# Designing a minibinder against a DinB-like protein, swap by swap

The target is a DinB-like domain-containing protein from Bacteroidota.

Target sequence: METTFQIWDTSRRIYLNFLDTYSLEQLNKVPEGFSNNLIWNIAHVIVSQQKLVYTLSGLPVNISQQMIEKYQNGTKPQEFVSNEEVLEIKKMLFSTLEKTMLDFNAGIFNTFNPYQTKTGFHIANLQNAFEFNNYHEGIHLGIMMQIKKFV

Starting minibinder: MDDDDDDDDFNDESREELRVLSEAMSYLLRIRQDLSQVFMQLFNASQKKGGEDGKQLLKAAKMAKPIAEVVDKLLDALSAMKKKIRKR

Folding the sequences together gives this model.
Amino acid sequence: METTFQIWDTSRRIYLNFLDTYSLEQLNKVPEGFSNNLIWNIAHVIVSQQKLVYTLSGLPVNISQQMIEKYQNGTKPQEFVSNEEVLEIKKMLFSTLEKTMLDFNAGIFNTFNPYQTKTGFHIANLQNAFEFNNYHEGIHLGIMMQIKKFV
Amino acid sequence: MDDDDDDDDFNDESREELRVLSEAMSYLLRIRQDLSQVFMQLFNASQKKGGEDGKQLLKAAKMAKPIAEVVDKLLDALSAMKKKIRKR
């Protein structure tokens, strides 16, 4: 798990750098030809990680239902995201990582409900969920690397 | 009701207040990022060491959480102050 957590920490720090680099208007911009924006992709990976690790383990997530409804798979930006919400997302980049690592060490993930993604990934256990999360955060980083060219 | 229409003095004072609060929040966000790095360093060391030393390192890593909560609360307070000034 050491390498998996190191990659994940690095991913979250790269994501924070986007929040620190781009203005509020740039974070909210949906460029021509795209279905979402920088802030949506960042919040989306937070929601996805919570579902992959906690929901698939039969545990409650550590984020609000509003956060899930706004940023889960199949959603897109509907309202301008405020400075205050961006601040909450900055905090969540770290707090969800720290909470998850402590919970993993505490051994609270006792069961897992296997999940088959529509794209063909089989997530059979908690270790697979952490590995897929790194892959998934990589996908959204790639999307953000393209969006940033047009903000 | 607004008793005085001295926009130049009001706007300058409000701009300076917002600048001060924004700078303080910038420092706090750097502190929060460094605190997360401290957590990562201590957590990773705890996983490698094992035994009693590993337990002490993990205990130290967990102590970062209440510190982070205080930093986050202070960020929230400063953000609320900025929001009030913008509504003036």

All structures and outcomes here are computed rather than measured, so real binding may differ.

## Step 1: M40K

Binder M40, on helix 1, rests against target D9 and M101. What happens with lysine there?

Result: Predicted binding is reduced, and the starting design remains the template. K40 forms a salt bridge with D9 and touches target L97, but leaves M101. Elsewhere, binder F43 gains target L102, while binder Q37 loses its hydrogen bond to target R13. The new charge pair probably cannot replace nonpolar contact with M101.

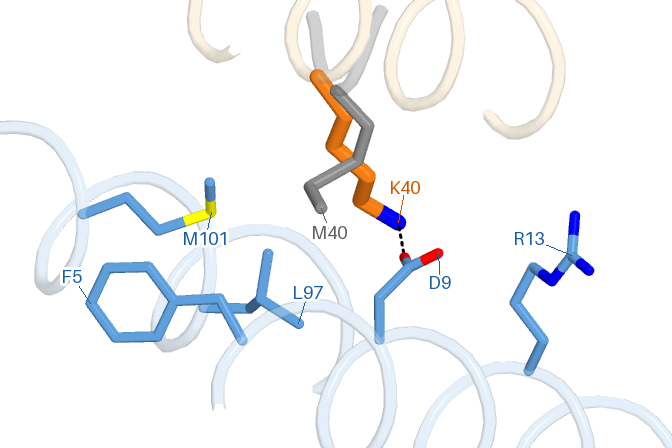
M40K near target D9, L97 and M101, with the old side chain gray, the new one orange and target residues blue. Only one of the repeated predictions is pictured each time, with dashes for its possible hydrogen bonds; a bond that most other predictions lack is treated as absent in the text.

## Step 2: L29I+F39D

On binder helix 1, L29 touches target K90, and F39 lies against target E98, M101 and L102. How do isoleucine and aspartate fare together?

Result: The pair is predicted to be severely damaging and is dropped. No reliable binding pose emerges. An acid facing E98 and a greasy patch is a plausible culprit, but this step cannot separate the swaps.

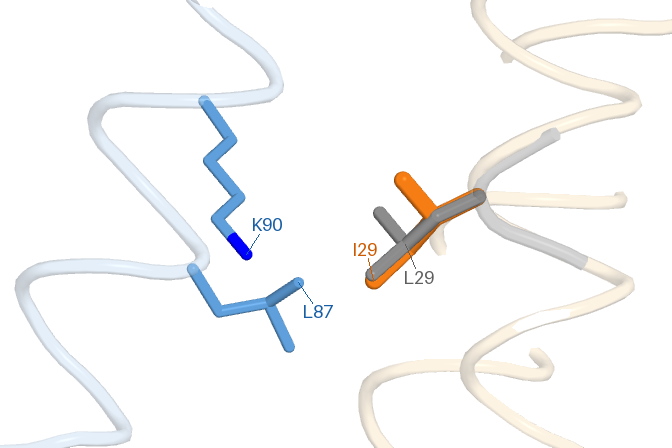
L29I near target L87 and K90, with the variant laid onto the earlier design's pose.

## Step 3: Y27D

Binder Y27 sits on helix 1 without any consistent target contact. Does aspartate make a difference?

Result: Predicted binding is essentially unchanged, and the template stays. D27 is no more engaged than the tyrosine was.

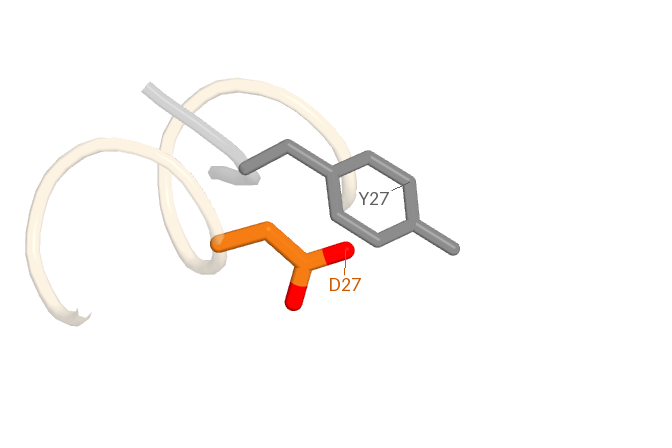
Y27D, with no target residue close enough to draw.

## Step 4: L29I

Binder L29 meets target K90. What does isoleucine do on its own?

Result: Predicted affinity increases, and this design becomes the template. I29 contacts target L16 instead of K90, and the branched hydrophobic side chain may fit better against that leucine. This also points to F39D as the problem in step 2.

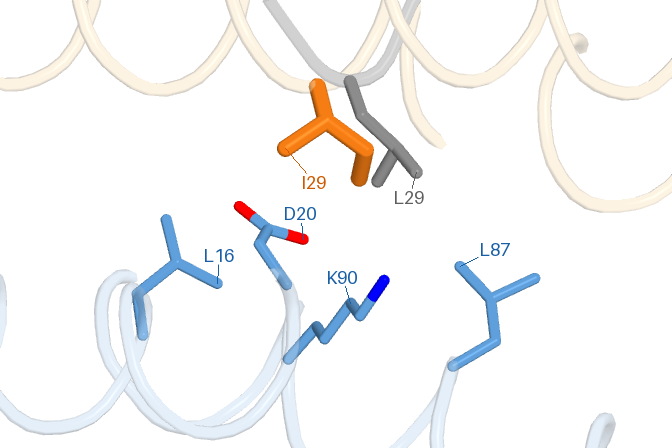
L29I among target L16, D20, L87 and K90.

## Step 5: S36W+N44S

In binder helix 1, S36 touches target F94 and hydrogen bonds to E98, while N44 only grazes target E2 and Q6. What comes of enlarging the first and shrinking the second?

Result: The combination is computed to be strongly unfavorable and is set aside. W36 keeps F94, reaches target R12 and R13 and hydrogen bonds to D9, but the bond to E98 is gone. S44 has no lasting contact. Binder Q33 gains a hydrogen bond to target D20, and binder L75 leaves target L87. The bulky ring may shift the binder, though neither swap is tested alone.

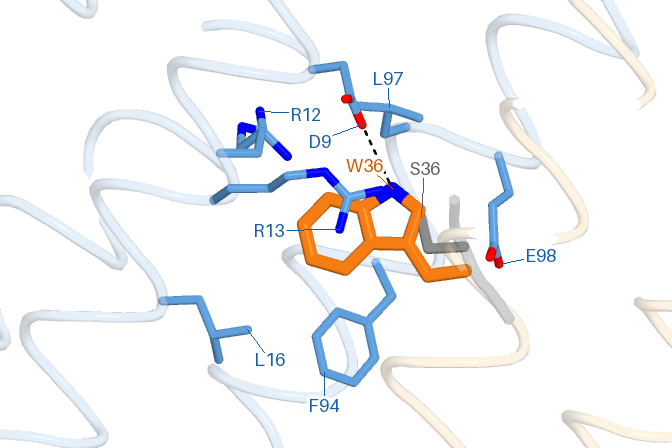
S36W with target D9, R12, R13, F94 and E98.

## Step 6: F39L

Binder F39 spans target E98, M101 and L102. How does leucine, smaller but still hydrophobic, compare?

Result: Predicted affinity decreases sharply, so F39 stays. L39 retains only E98, and binder Q47 loses its hydrogen bond to target N105. Hydrophobicity alone seems insufficient: reaching M101 and L102 likely takes the broad aromatic ring.

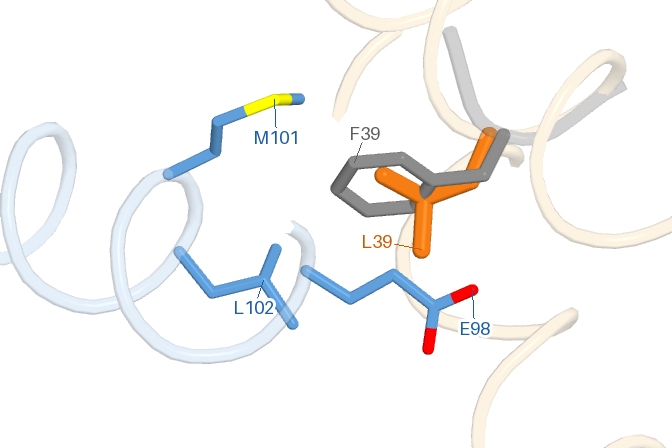
F39L beside target E98, M101 and L102.

## Step 7: D5E

Binder D5 lies in the N-terminal loop and has no stable contact with the target. Does a longer acid matter?

Result: The swap is predicted to be tolerated, without benefit, and is not kept. E5 finds no regular partner either.

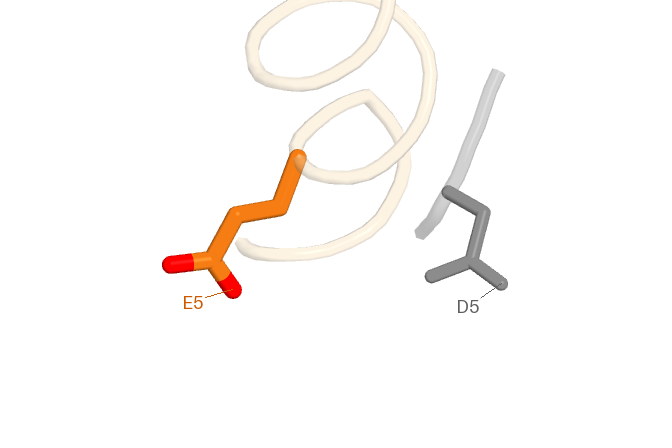
D5E, with the old binder laid onto the new pose and no target residue within drawing range.

## Step 8: D76N

On helix 2, binder D76 forms a salt bridge with target K91 but also sits near the like-charged E88. What follows from neutralizing it?

Result: This is predicted to destabilize the complex, and the template keeps D76. N76 holds K91 through a hydrogen bond only. The salt bridge apparently outweighs any repulsion from E88.

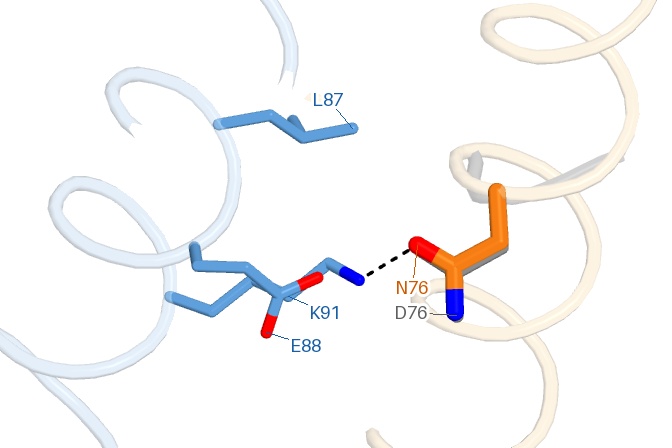
D76N near target L87, E88 and K91.

## Step 9: F39I+R86E

Binder F39 covers target E98, M101 and L102. Binder R86, on helix 2, only brushes target N83 and E84 in the current template. What do isoleucine and a charge reversal bring?

Result: Predicted binding is greatly reduced, and neither swap carries forward. I39 touches only E98, and E86 has no persistent contact. Binder K48 and K83 now lean on target E2 and E84 respectively, while binder L75 loses target L87. The resemblance to F39L suggests the missing ring could explain the drop, leaving the share of R86E unknown.

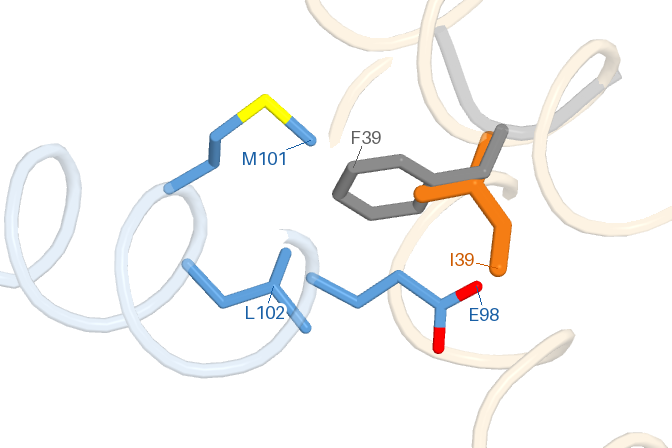
F39I facing target E98, M101 and L102.

## Step 10: L75W

Binder L75, on helix 2, nestles against target L87. What about the much larger tryptophan?

Result: The swap is predicted to be highly damaging, so leucine remains. W75 still touches L87 and gains no new partner. The contacts do not explain the loss, although crowding is possible.

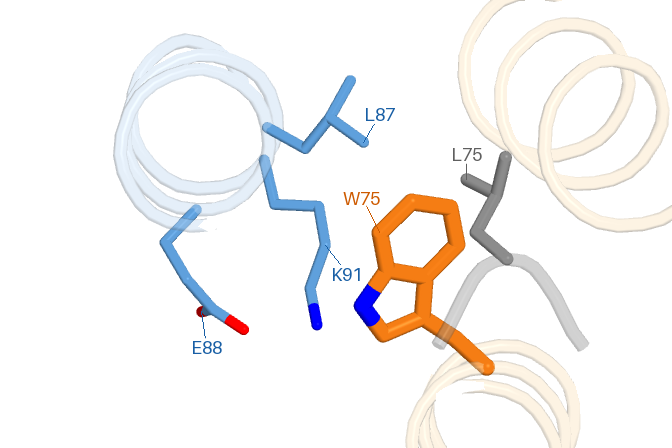
L75W next to target L87, E88 and K91.

## Step 11: M40N

Binder M40 contacts target D9 and M101. How does short, polar asparagine do?

Result: Predicted affinity decreases steeply, and M40 is retained. N40 reaches only D9. Like lysine, it gives up M101, and it offers no salt bridge in return, which may be why it costs more.

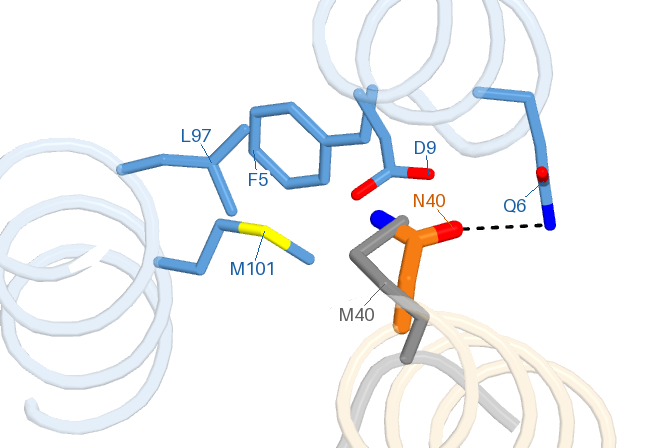
M40N with target F5, Q6, D9, L97 and M101.

## Step 12: Q33S+Q37S

On helix 1, binder Q33 touches target L16 and F94 and has a backbone hydrogen bond with R13. Binder Q37 also hydrogen bonds to R13. What if both become serine?

Result: The pair is predicted to be advantageous and joins L29I in the template. S33 lets go of L16, keeps F94 and the backbone bond, and adds a further hydrogen bond to R13. S37 preserves its link to that arginine. Short hydroxyl side chains may hold R13 with less crowding and less flexibility to give up, but the credit belongs to the pair.

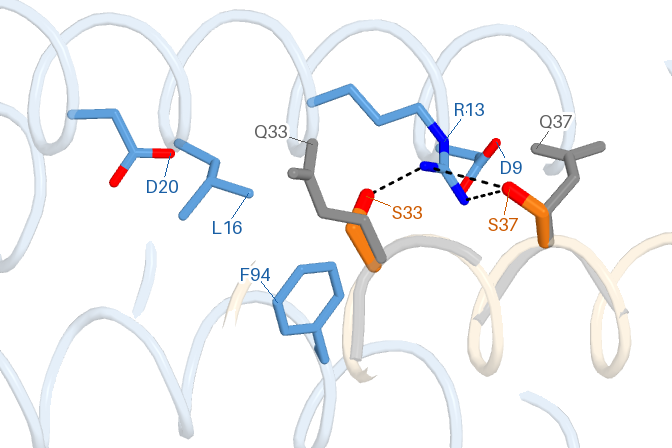
Q33S+Q37S around target R13, L16 and F94.

## Step 13: M1S

Binder M1 begins the N-terminal loop and makes no sustained target contact. Does serine change anything?

Result: Predicted binding is about the same, so the template stands. S1 likewise stays out of the interface.

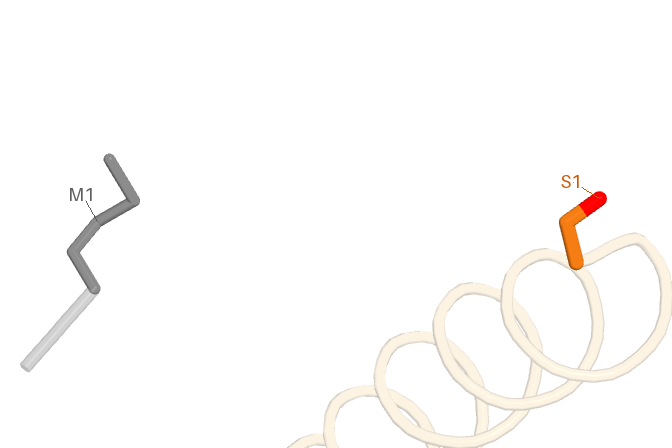
M1S, with the old binder laid onto the new pose and no target residue near enough to show.

## Step 14: M25Y

Binder M25, on helix 1, makes only glancing contact with target L87. What is the effect of tyrosine?

Result: The change is computed to be unfavorable and is discarded. Y25 settles against L87 and hydrogen bonds to target K90, while the salt bridge between binder R86 and target E84, present in this template, disappears. These contacts give no clear explanation, and they show that new interactions need not improve a prediction.

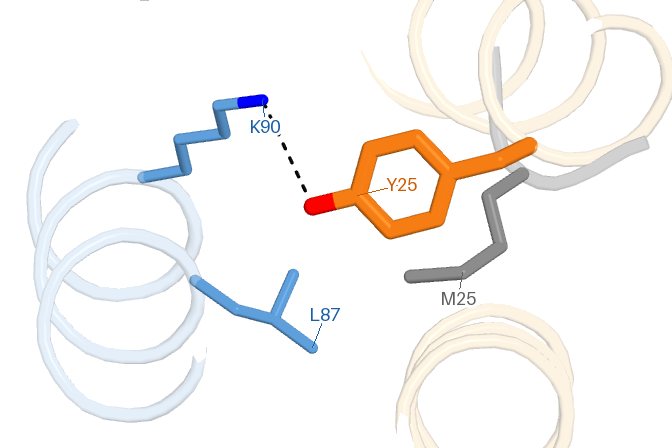
M25Y beside target L87 and K90.

## Step 15: D2M

Binder D2 is another loop residue with no regular target partner. How does a hydrophobic methionine fare?

Result: It is predicted to be tolerated, with no gain, and is not adopted. M2 does not engage the target. The salt bridge from binder R86 to target E84 vanishes here too, so its loss alone is unlikely to explain step 14.

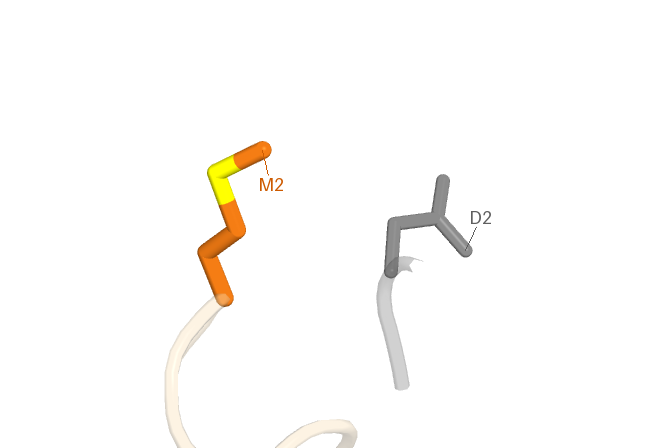
D2M, with the old binder laid onto the new pose and no target residue close enough to appear.

## Step 16: M40F+L58M

Binder M40 lies against target D9 and M101, and binder L58, on helix 2, touches target N105. What happens when each becomes a different hydrophobic residue?

Result: Predicted binding is effectively unchanged, and the template is kept. F40 holds D9 and M101 and extends to target F5 and Q6. M58 still meets N105, while binder F43 loses target L102. Unlike lysine and asparagine, phenylalanine preserves the M101 contact, which may be why the design holds up, though the swaps could offset each other.

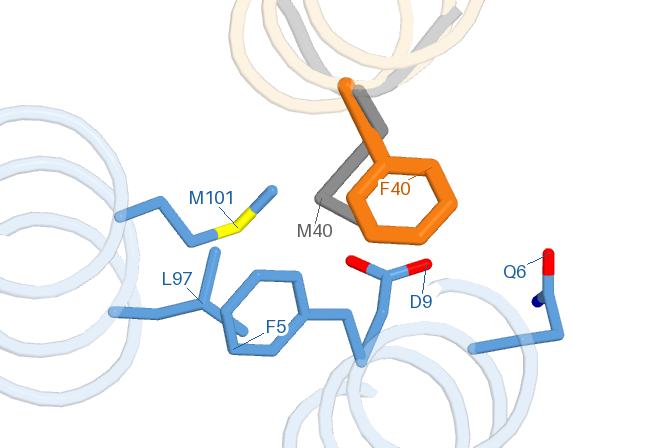
M40F among target F5, Q6, D9 and M101.

## The final design

The best design comes from step 12 and carries L29I+Q33S+Q37S. Its predicted binding is improved over the start, and its interface is modelled with confidence.

Final sequence: MDDDDDDDDFNDESREELRVLSEAMSYLIRIRSDLSSVFMQLFNASQKKGGEDGKQLLKAAKMAKPIAEVVDKLLDALSAMKKKIRKR

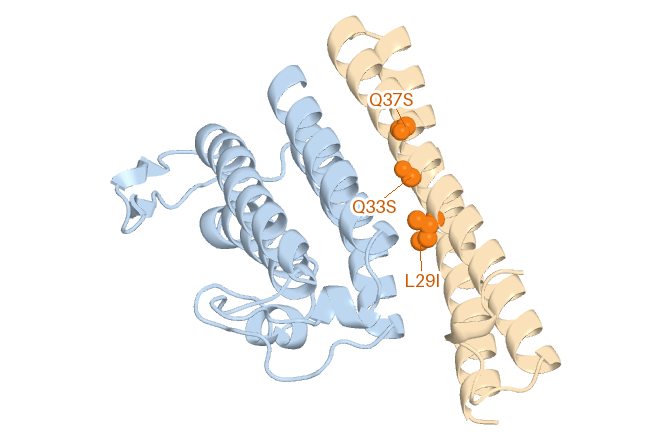
The whole final complex, with the target pale blue, the binder pale orange and the side chains that differ from the start as orange spheres.

## What this target wants from a binder

The predictions favor large hydrophobic side chains on binder helix 1, covering the patch around target M101 and L102. Position 39 wants phenylalanine over the smaller residues tried. Position 40 wants a nonpolar side chain that reaches M101, namely methionine or possibly phenylalanine. Binder F43 extends this cover to target F5 and N105, though it is never varied.

Earlier in that helix, the predictions favor compact residues: isoleucine at 29 against target L16, and serines at 33 and 37 bonding to target R13. Binder R32 and S36 provide polar partners for target E98. On helix 2, they favor leucine at 75 against target L87 and an acid at 76 for target K91.

The things to avoid are losing the ring at 39, polar or charged residues at 40, neutralizing 76, and bulky aromatics at 25, 75 and probably 36. The swaps tried at position 27 and in the N-terminal loop make little predicted difference.